The target is a DNA-packaging protein from Pluralibacter gergoviae: MAHLLNKGDMASSIGISVQAFDKWGVPPVERRGREVFFDVKTVLEIDRQRQRQNQQTTEDNDELETRLLQARIDLTEEQATAQRLKNQIAERRVIDTGFCIFALSRLAGELASVLDSIPLSMQRRFPDFNDRQLMYLKELVAKGANKCVESAEKMPEFADEYYRSTDE

The starting design is a 69-residue minibinder: NEDEESPPIVEFLKREIKILEPMKEPLDRLEKIVSDEDKPLRKAIQQMKEVAEEAIEVLKEFIKEYEKQ

Predicted complex (target, then binder):
């Protein structure tokens, strides 16, 4: 009998509304007139059990959230790896085109220079060389050297055309 | 004379071929790097390889004519 409180005082003691306390469904232990009374010990035990369950539910949600976060990290890492590989392929294509244009321009210049030097060296070192063969070589070299130079000069236009097509 | 030394013109032509032949290797490497879809760039590479090959073949033909006696 030591500690009994009516519904209003009991709800206030545990910091909830009377309506919320009613939902707990705790049976009263005594009726005095129009008031019903609750055993304080019983209500406090129920309140403690409710708080324990709420903590466990929160801990289970935190564990689930941690597992979901880890799965998202794993998926994000796989997506980042896939994107890095895709970016490396795209960068390689841009680098390959720019590198190829630069390298081809350099090689075209070197090839044209070597080609142009051959008939000049032949005339200087071998003035008795067959004139017909020398003229044929000069024509071949001139046509070849011109193709090399034209290819090198047109490479920036090819790159511009390529990049315009990707802007669509 | 039974022991034929290469005439100076033949040695000159062989030297020029030795300068030209290695120039095809960088072009071959470029061809492997360039995308199969970049047709203008691949065409330019192939044209330069053909120019080098044509020059080498003509120089080789001159060597054959000067080595025949």

The site is a largely helical, hydrophobic surface, with residues numbered from 97 upward. The binder's first helix runs from target F126 past M122, I118 and L107 to C100. Its second returns past target F158, G144 and L140 to F129. All structures and effects here come from computation, not experiment.

Each trial mutates the incumbent, the best design so far, and mutations carry forward only if the variant beats it.

## Trial 1: Positions 16, 26 and 54

E to K at position 16, P to R at position 26 and E to I at position 54 give a large predicted loss. K16 adds a hydrogen bond to target S117, R26 adds a salt bridge to E110, and I54 stays against L140. Elsewhere some contacts form, but binder L13 leaves target M122 and L59 leaves L137. New polar bonds may not repay disturbed hydrophobic packing.

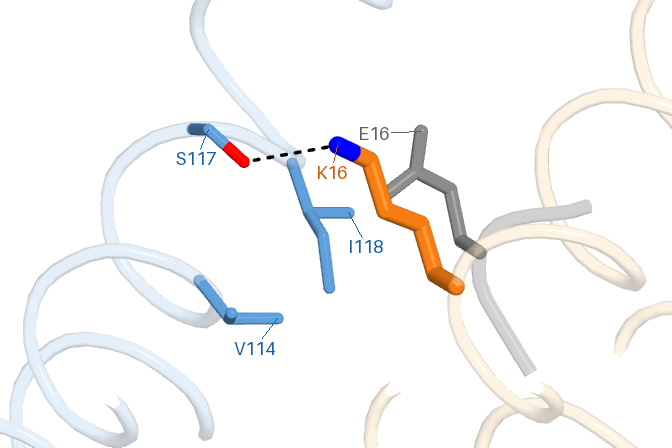
E to K at position 16 near target V114, S117 and I118, with the old side chain gray, the new one orange and target residues blue. Here and below, any dashes link polar atoms that lie close in one sampled model; the text goes by what most predictions agree on, which may be fewer bonds.

## Trial 2: Isoleucine at 12

F to I at position 12 is predicted to impair binding severely. On the first helix, F12 nestles among target S121, M122, R125 and F126, whereas the variant has no reliable placement. A shorter, branched side chain probably cannot replace the ring's broad face.

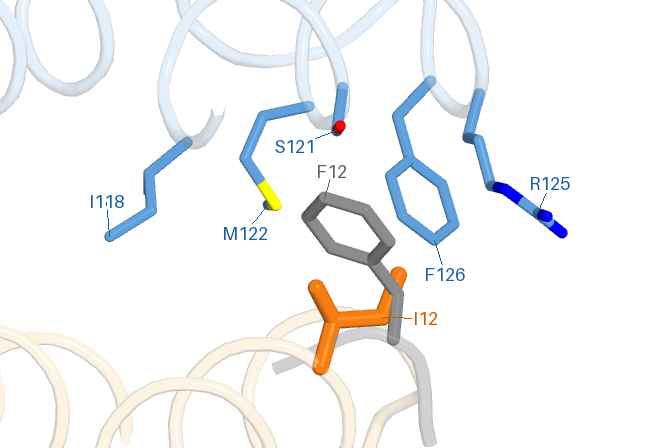
F to I at position 12 beside target S121, M122, R125 and F126.

## Trial 3: Positions 12, 59 and 66

With F to H at position 12, L to F at position 59 and Y to L at position 66, the design is expected to be a much weaker binder. The original residues cover a greasy patch including target I118, M122, F126 and F129. Histidine may be too polar here, but no dependable complex emerges and the mutations cannot be separated.

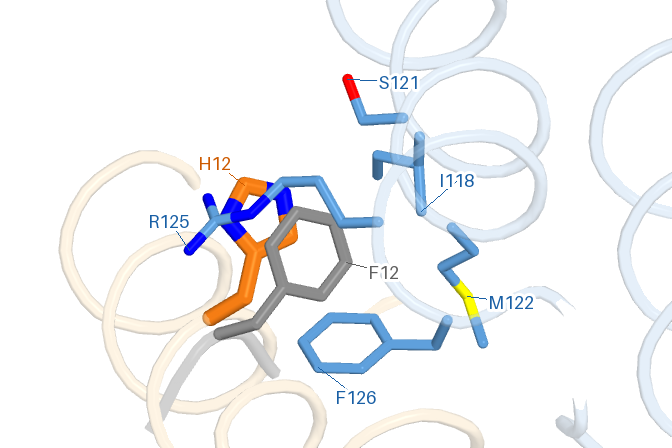
F to H at position 12 near target M122 and F126, with the variant overlaid on the earlier pose.

## Trial 4: Positions 8, 27 and 62

P to M at position 8, L to F at position 27 and F to W at position 62 leave predicted binding about level. M8 and W62 keep the same partners. F27 extends to target L104 and L111, but binder M48 loses L104 and L107, suggesting that the ring mostly takes over surface already covered.

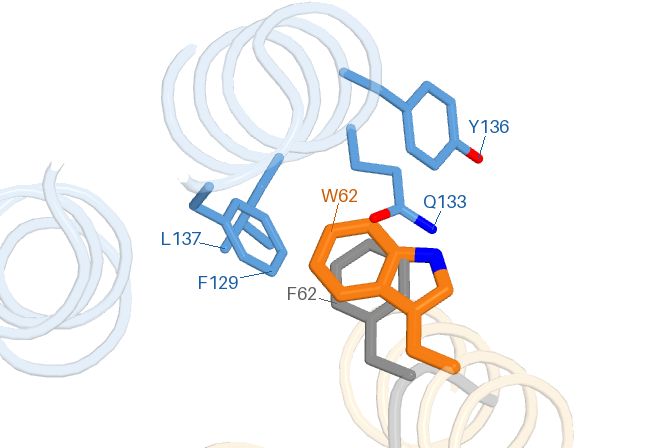
F to W at position 62 beside target F129, Q133 and L137.

## Trial 5: Positions 44, 47 and 51

A large predicted loss follows A to L at position 44, Q to E at position 47 and V to A at position 51, all on the second helix. L44 reaches target F158 and E47 forms a salt bridge with K154. The smaller A51, however, gives up target G144, and other contacts slip. Glycine leaves a hollow that valine may fill better.

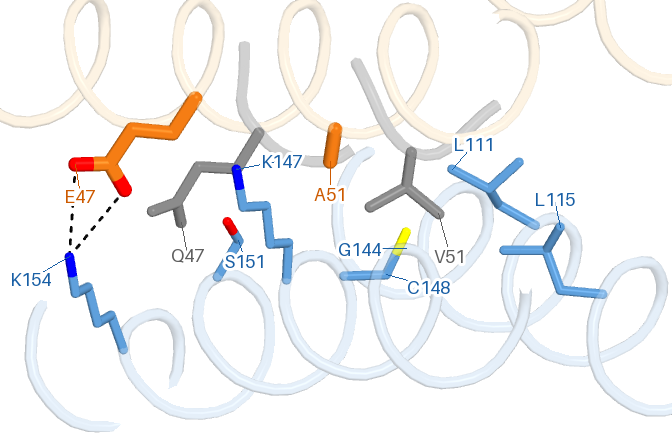
V to A at position 51 and Q to E at position 47 near target G144, K147 and K154.

## Trial 6: Methionine at 12

F to M at position 12 is expected to make a far weaker binder. The ring's seat against target M122 and F126 gives way to an uncertain arrangement. Since flexible methionine fares like isoleucine, hydrophobicity alone seems insufficient.

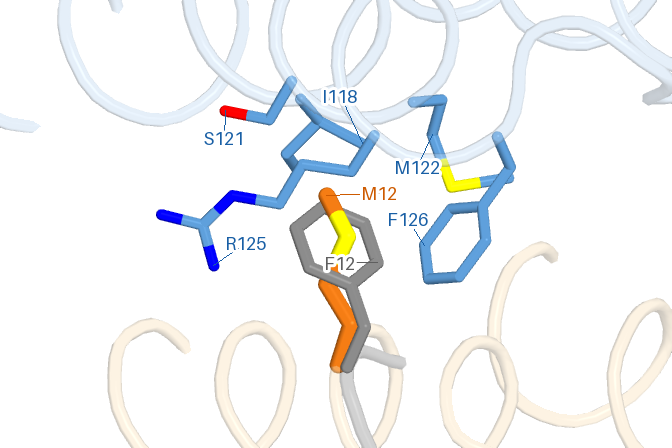
F to M at position 12 among target S121, M122, R125 and F126.

## Trial 7: Positions 9, 23 and 40

I to Y at position 9, M to L at position 23 and P to I at position 40 are predicted to impair binding greatly. Y9 adds target M122, and I40 adds E161 and Y162. But where M23 rested on target E110 and L111, L23 only grazes L107, and the second helix sheds contacts near its end. These losses plausibly outweigh the additions.

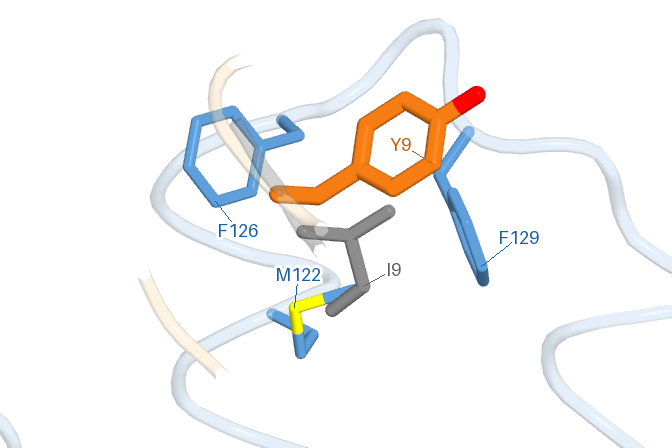
I to Y at position 9 near target M122, F126 and F129, with the old binder overlaid on the new pose.

## Trial 8: Serine at 52

A to S at position 52 brings a large predicted loss. Both residues touch target L111, but serine presumably buries a hydroxyl without a partner. Along the same helix, binder V51 gains target C148, while E54 and V58 lose L140 and Y136 respectively.

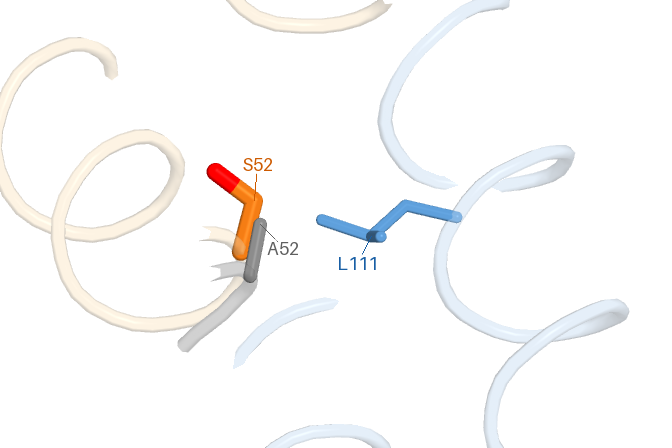
A to S at position 52 against target L111.

## Trial 9: Glutamine at 16

E to Q at position 16 makes little predicted difference. Either side chain lies against target I118, although binder E54 loses target L140 in the variant. The two have similar shapes, so the negative charge appears dispensable.

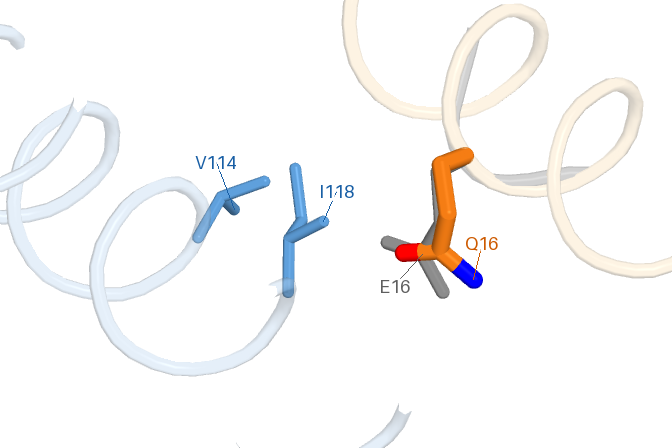
E to Q at position 16 near target V114 and I118.

## Trial 10: Positions 16, 51 and 66

E to L at position 16, V to Y at position 51 and Y to G at position 66 produce a steep predicted loss. The old residues meet target I118, G144, K147 and F129, while the new ones cannot be placed confidently. Tyrosine may crowd the space over G144, and glycine removes the ring facing F129.

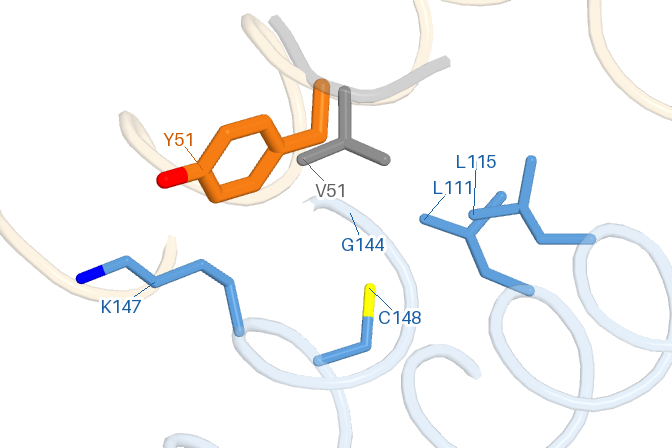
V to Y at position 51 near target G144, K147 and C148.

## Trial 11: Positions 27, 30 and 66

L to Y at position 27, L to Y at position 30 and Y to F at position 66 are expected to yield a weaker binder. Y30 and F66 keep the same partners, while Y27 adds target L104 and a hydrogen bond to the backbone of A108. Binder V34 and M48 lose contacts nearby, so the larger rings may displace their neighbors.

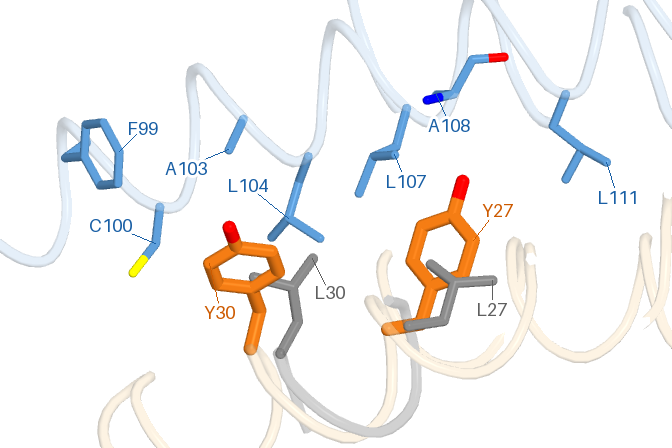
L to Y at positions 27 and 30 beside target C100, L104, L107 and A108.

## Trial 12: Phenylalanine at 13

L to F at position 13 is predicted to improve binding, and the variant becomes the incumbent. F13 keeps target M122 and reaches F129 in the adjoining loop, while binder Y66 gains target Q133. Contact between aromatic rings likely helps, even though binder E54 and L59 loosen their hold.

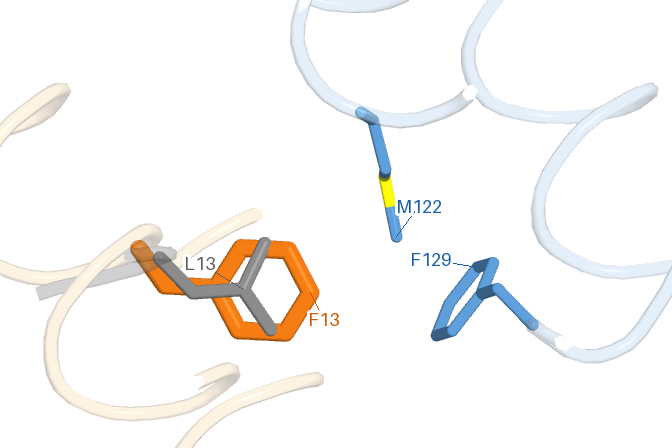
L to F at position 13 against target M122 and F129.

## Trial 13: Positions 16, 58 and 62

E to R at position 16, V to F at position 58 and F to Y at position 62 cause a large predicted loss. The incumbent uses these positions to cover target I118 and the stretch from F129 to L140. Added bulk could be responsible, but the variant's modelled complex is too uncertain to say.

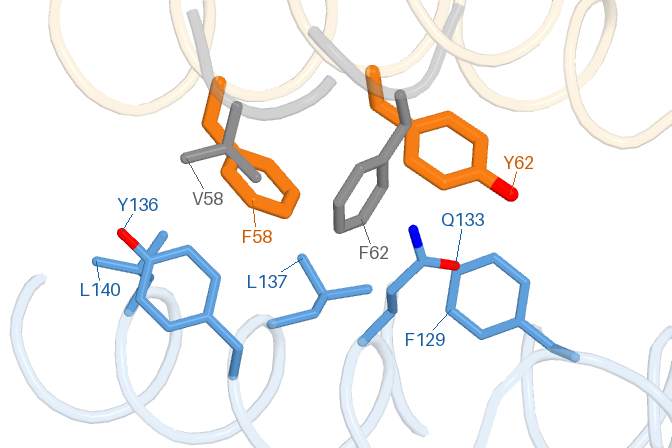
V to F at position 58 and F to Y at position 62 near target F129, Y136, L137 and L140.

## Trial 14: Positions 26, 48 and 55

P to N at position 26, M to L at position 48 and A to I at position 55 deliver a predicted gain, and all join F13 in the incumbent. A55 merely brushed target L115 and L140, whereas I55 settles against both and V141. L48 keeps target A108 and trades L104 and L107 for C148, while N26 stays on L107. Filling a hydrophobic gap and removing a helical proline are both plausible benefits, but neither is tested alone.

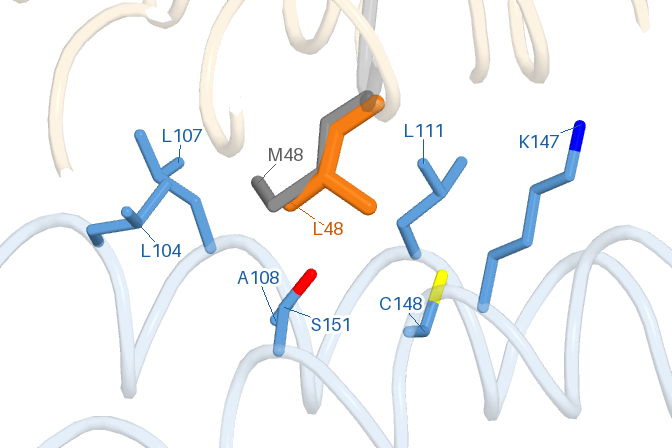
M to L at position 48 among target L104, L107, A108 and C148.

## Trial 15: Positions 8, 22 and 40

Predicted binding holds roughly steady with P to R at position 8, P to I at position 22 and P to K at position 40. R8 stays on target F126, and position 22 still has no lasting contact. K40 adds a salt bridge to target E161, perhaps offset by binder Y66 releasing target F129 and Q133.

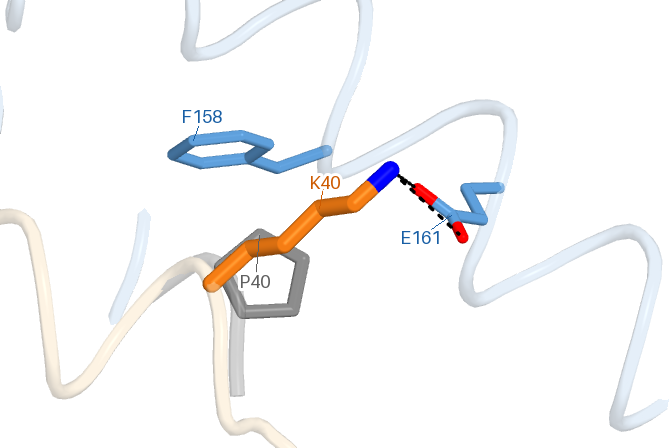
P to K at position 40 near target F158 and E161, with the old binder overlaid on the new pose.

## Trial 16: Phenylalanine at 23

M to F at position 23 is expected to leave binding much the same. The ring covers target E110, L111 and V114 just as methionine does, while binder A52 loses L111. It appears to fit without offering anything new.

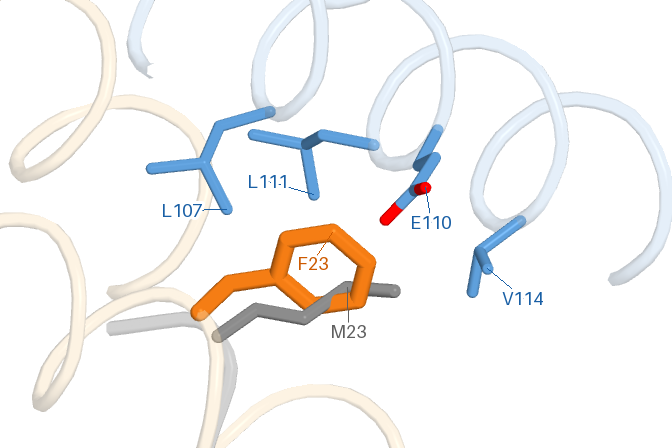
M to F at position 23 beside target E110, L111 and V114.

## Trial 17: Isoleucine at 41

L to I at position 41 gives no clear predicted change. Near the start of the second helix, I41 retains target I101 and exchanges L104 and M155 for F158, apparently an even hydrophobic trade.

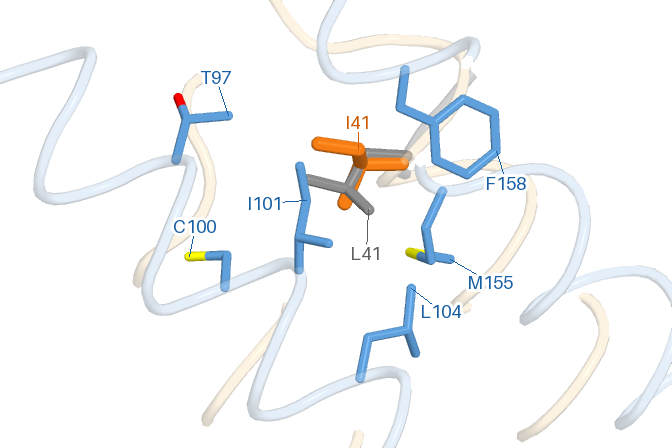
L to I at position 41 near target I101, L104, M155 and F158.

## Trial 18: Positions 23, 44 and 59

M to F at position 23, A to T at position 44 and L to Q at position 59 are predicted to impair binding sharply. A44 and L59 only skim the target, yet the variant has no trustworthy bound arrangement. Since F23 alone was neutral, suspicion falls on the other mutations or the combination. Polar glutamine may suit neither target L137 nor the binder's own core.

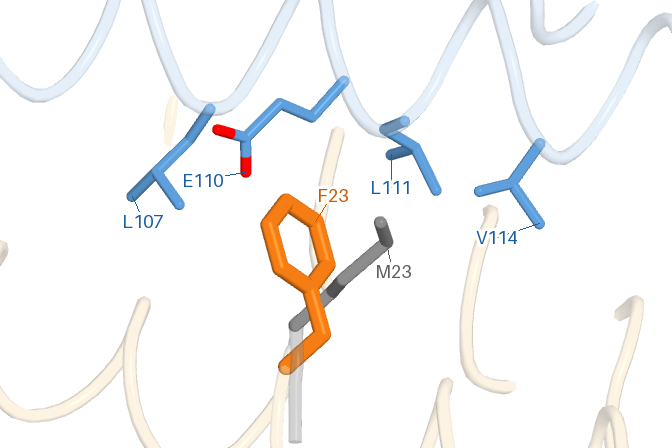
M to F at position 23 near target E110, L111 and V114, with the variant overlaid on the earlier pose.

## What this target wants

The best design overall comes from trial 14: NEDEESPPIVEFFKREIKILEPMKENLDRLEKIVSDEDKPLRKAIQQLKEVAEEIIEVLKEFIKEYEKQ

It carries L to F at position 13, P to N at position 26, M to L at position 48 and A to I at position 55. Its interface is confidently modelled, and it is expected to be a much stronger binder than the start.

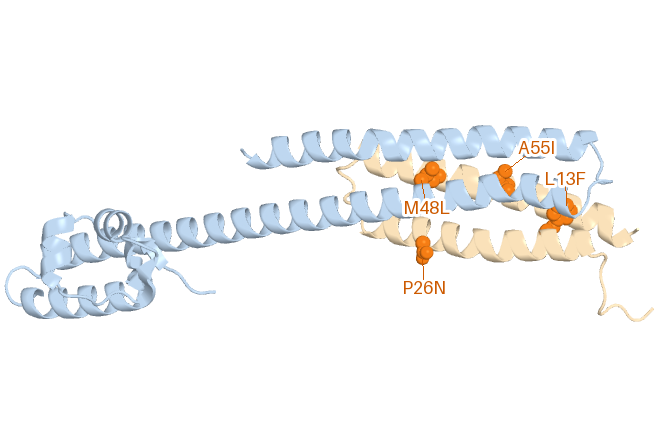
The final complex, with the target pale blue, the binder pale orange and side chains that differ from the start as orange spheres.

The predictions favor aromatic residues around target M122, F126 and F129. Binder F12 tolerates neither single substitution tried, phenylalanine beats leucine at 13, and F62 and Y66 complete the cluster. In the middle, they favor closely fitted nonpolar side chains: V51 over target G144, A52 against L111 and, as part of a combined change, I55 against L115, L140 and V141 with L48 against A108 and C148. Binder L27, L30, L41 and I45 cover the remaining stretch from target C100 to L107. There is some latitude, with methionine or phenylalanine at 23, leucine or isoleucine at 41, and glutamate or glutamine at 16.

The predictions argue against removing the ring at 12 or placing a hydroxyl at 52. Less certainly, because the mutations came in groups, they disfavor resizing 51, tyrosines at 27 and 30, and a polar residue at 59. No variant with an added salt bridge comes out ahead, so they favor preserving the hydrophobic fit over adding charge pairs.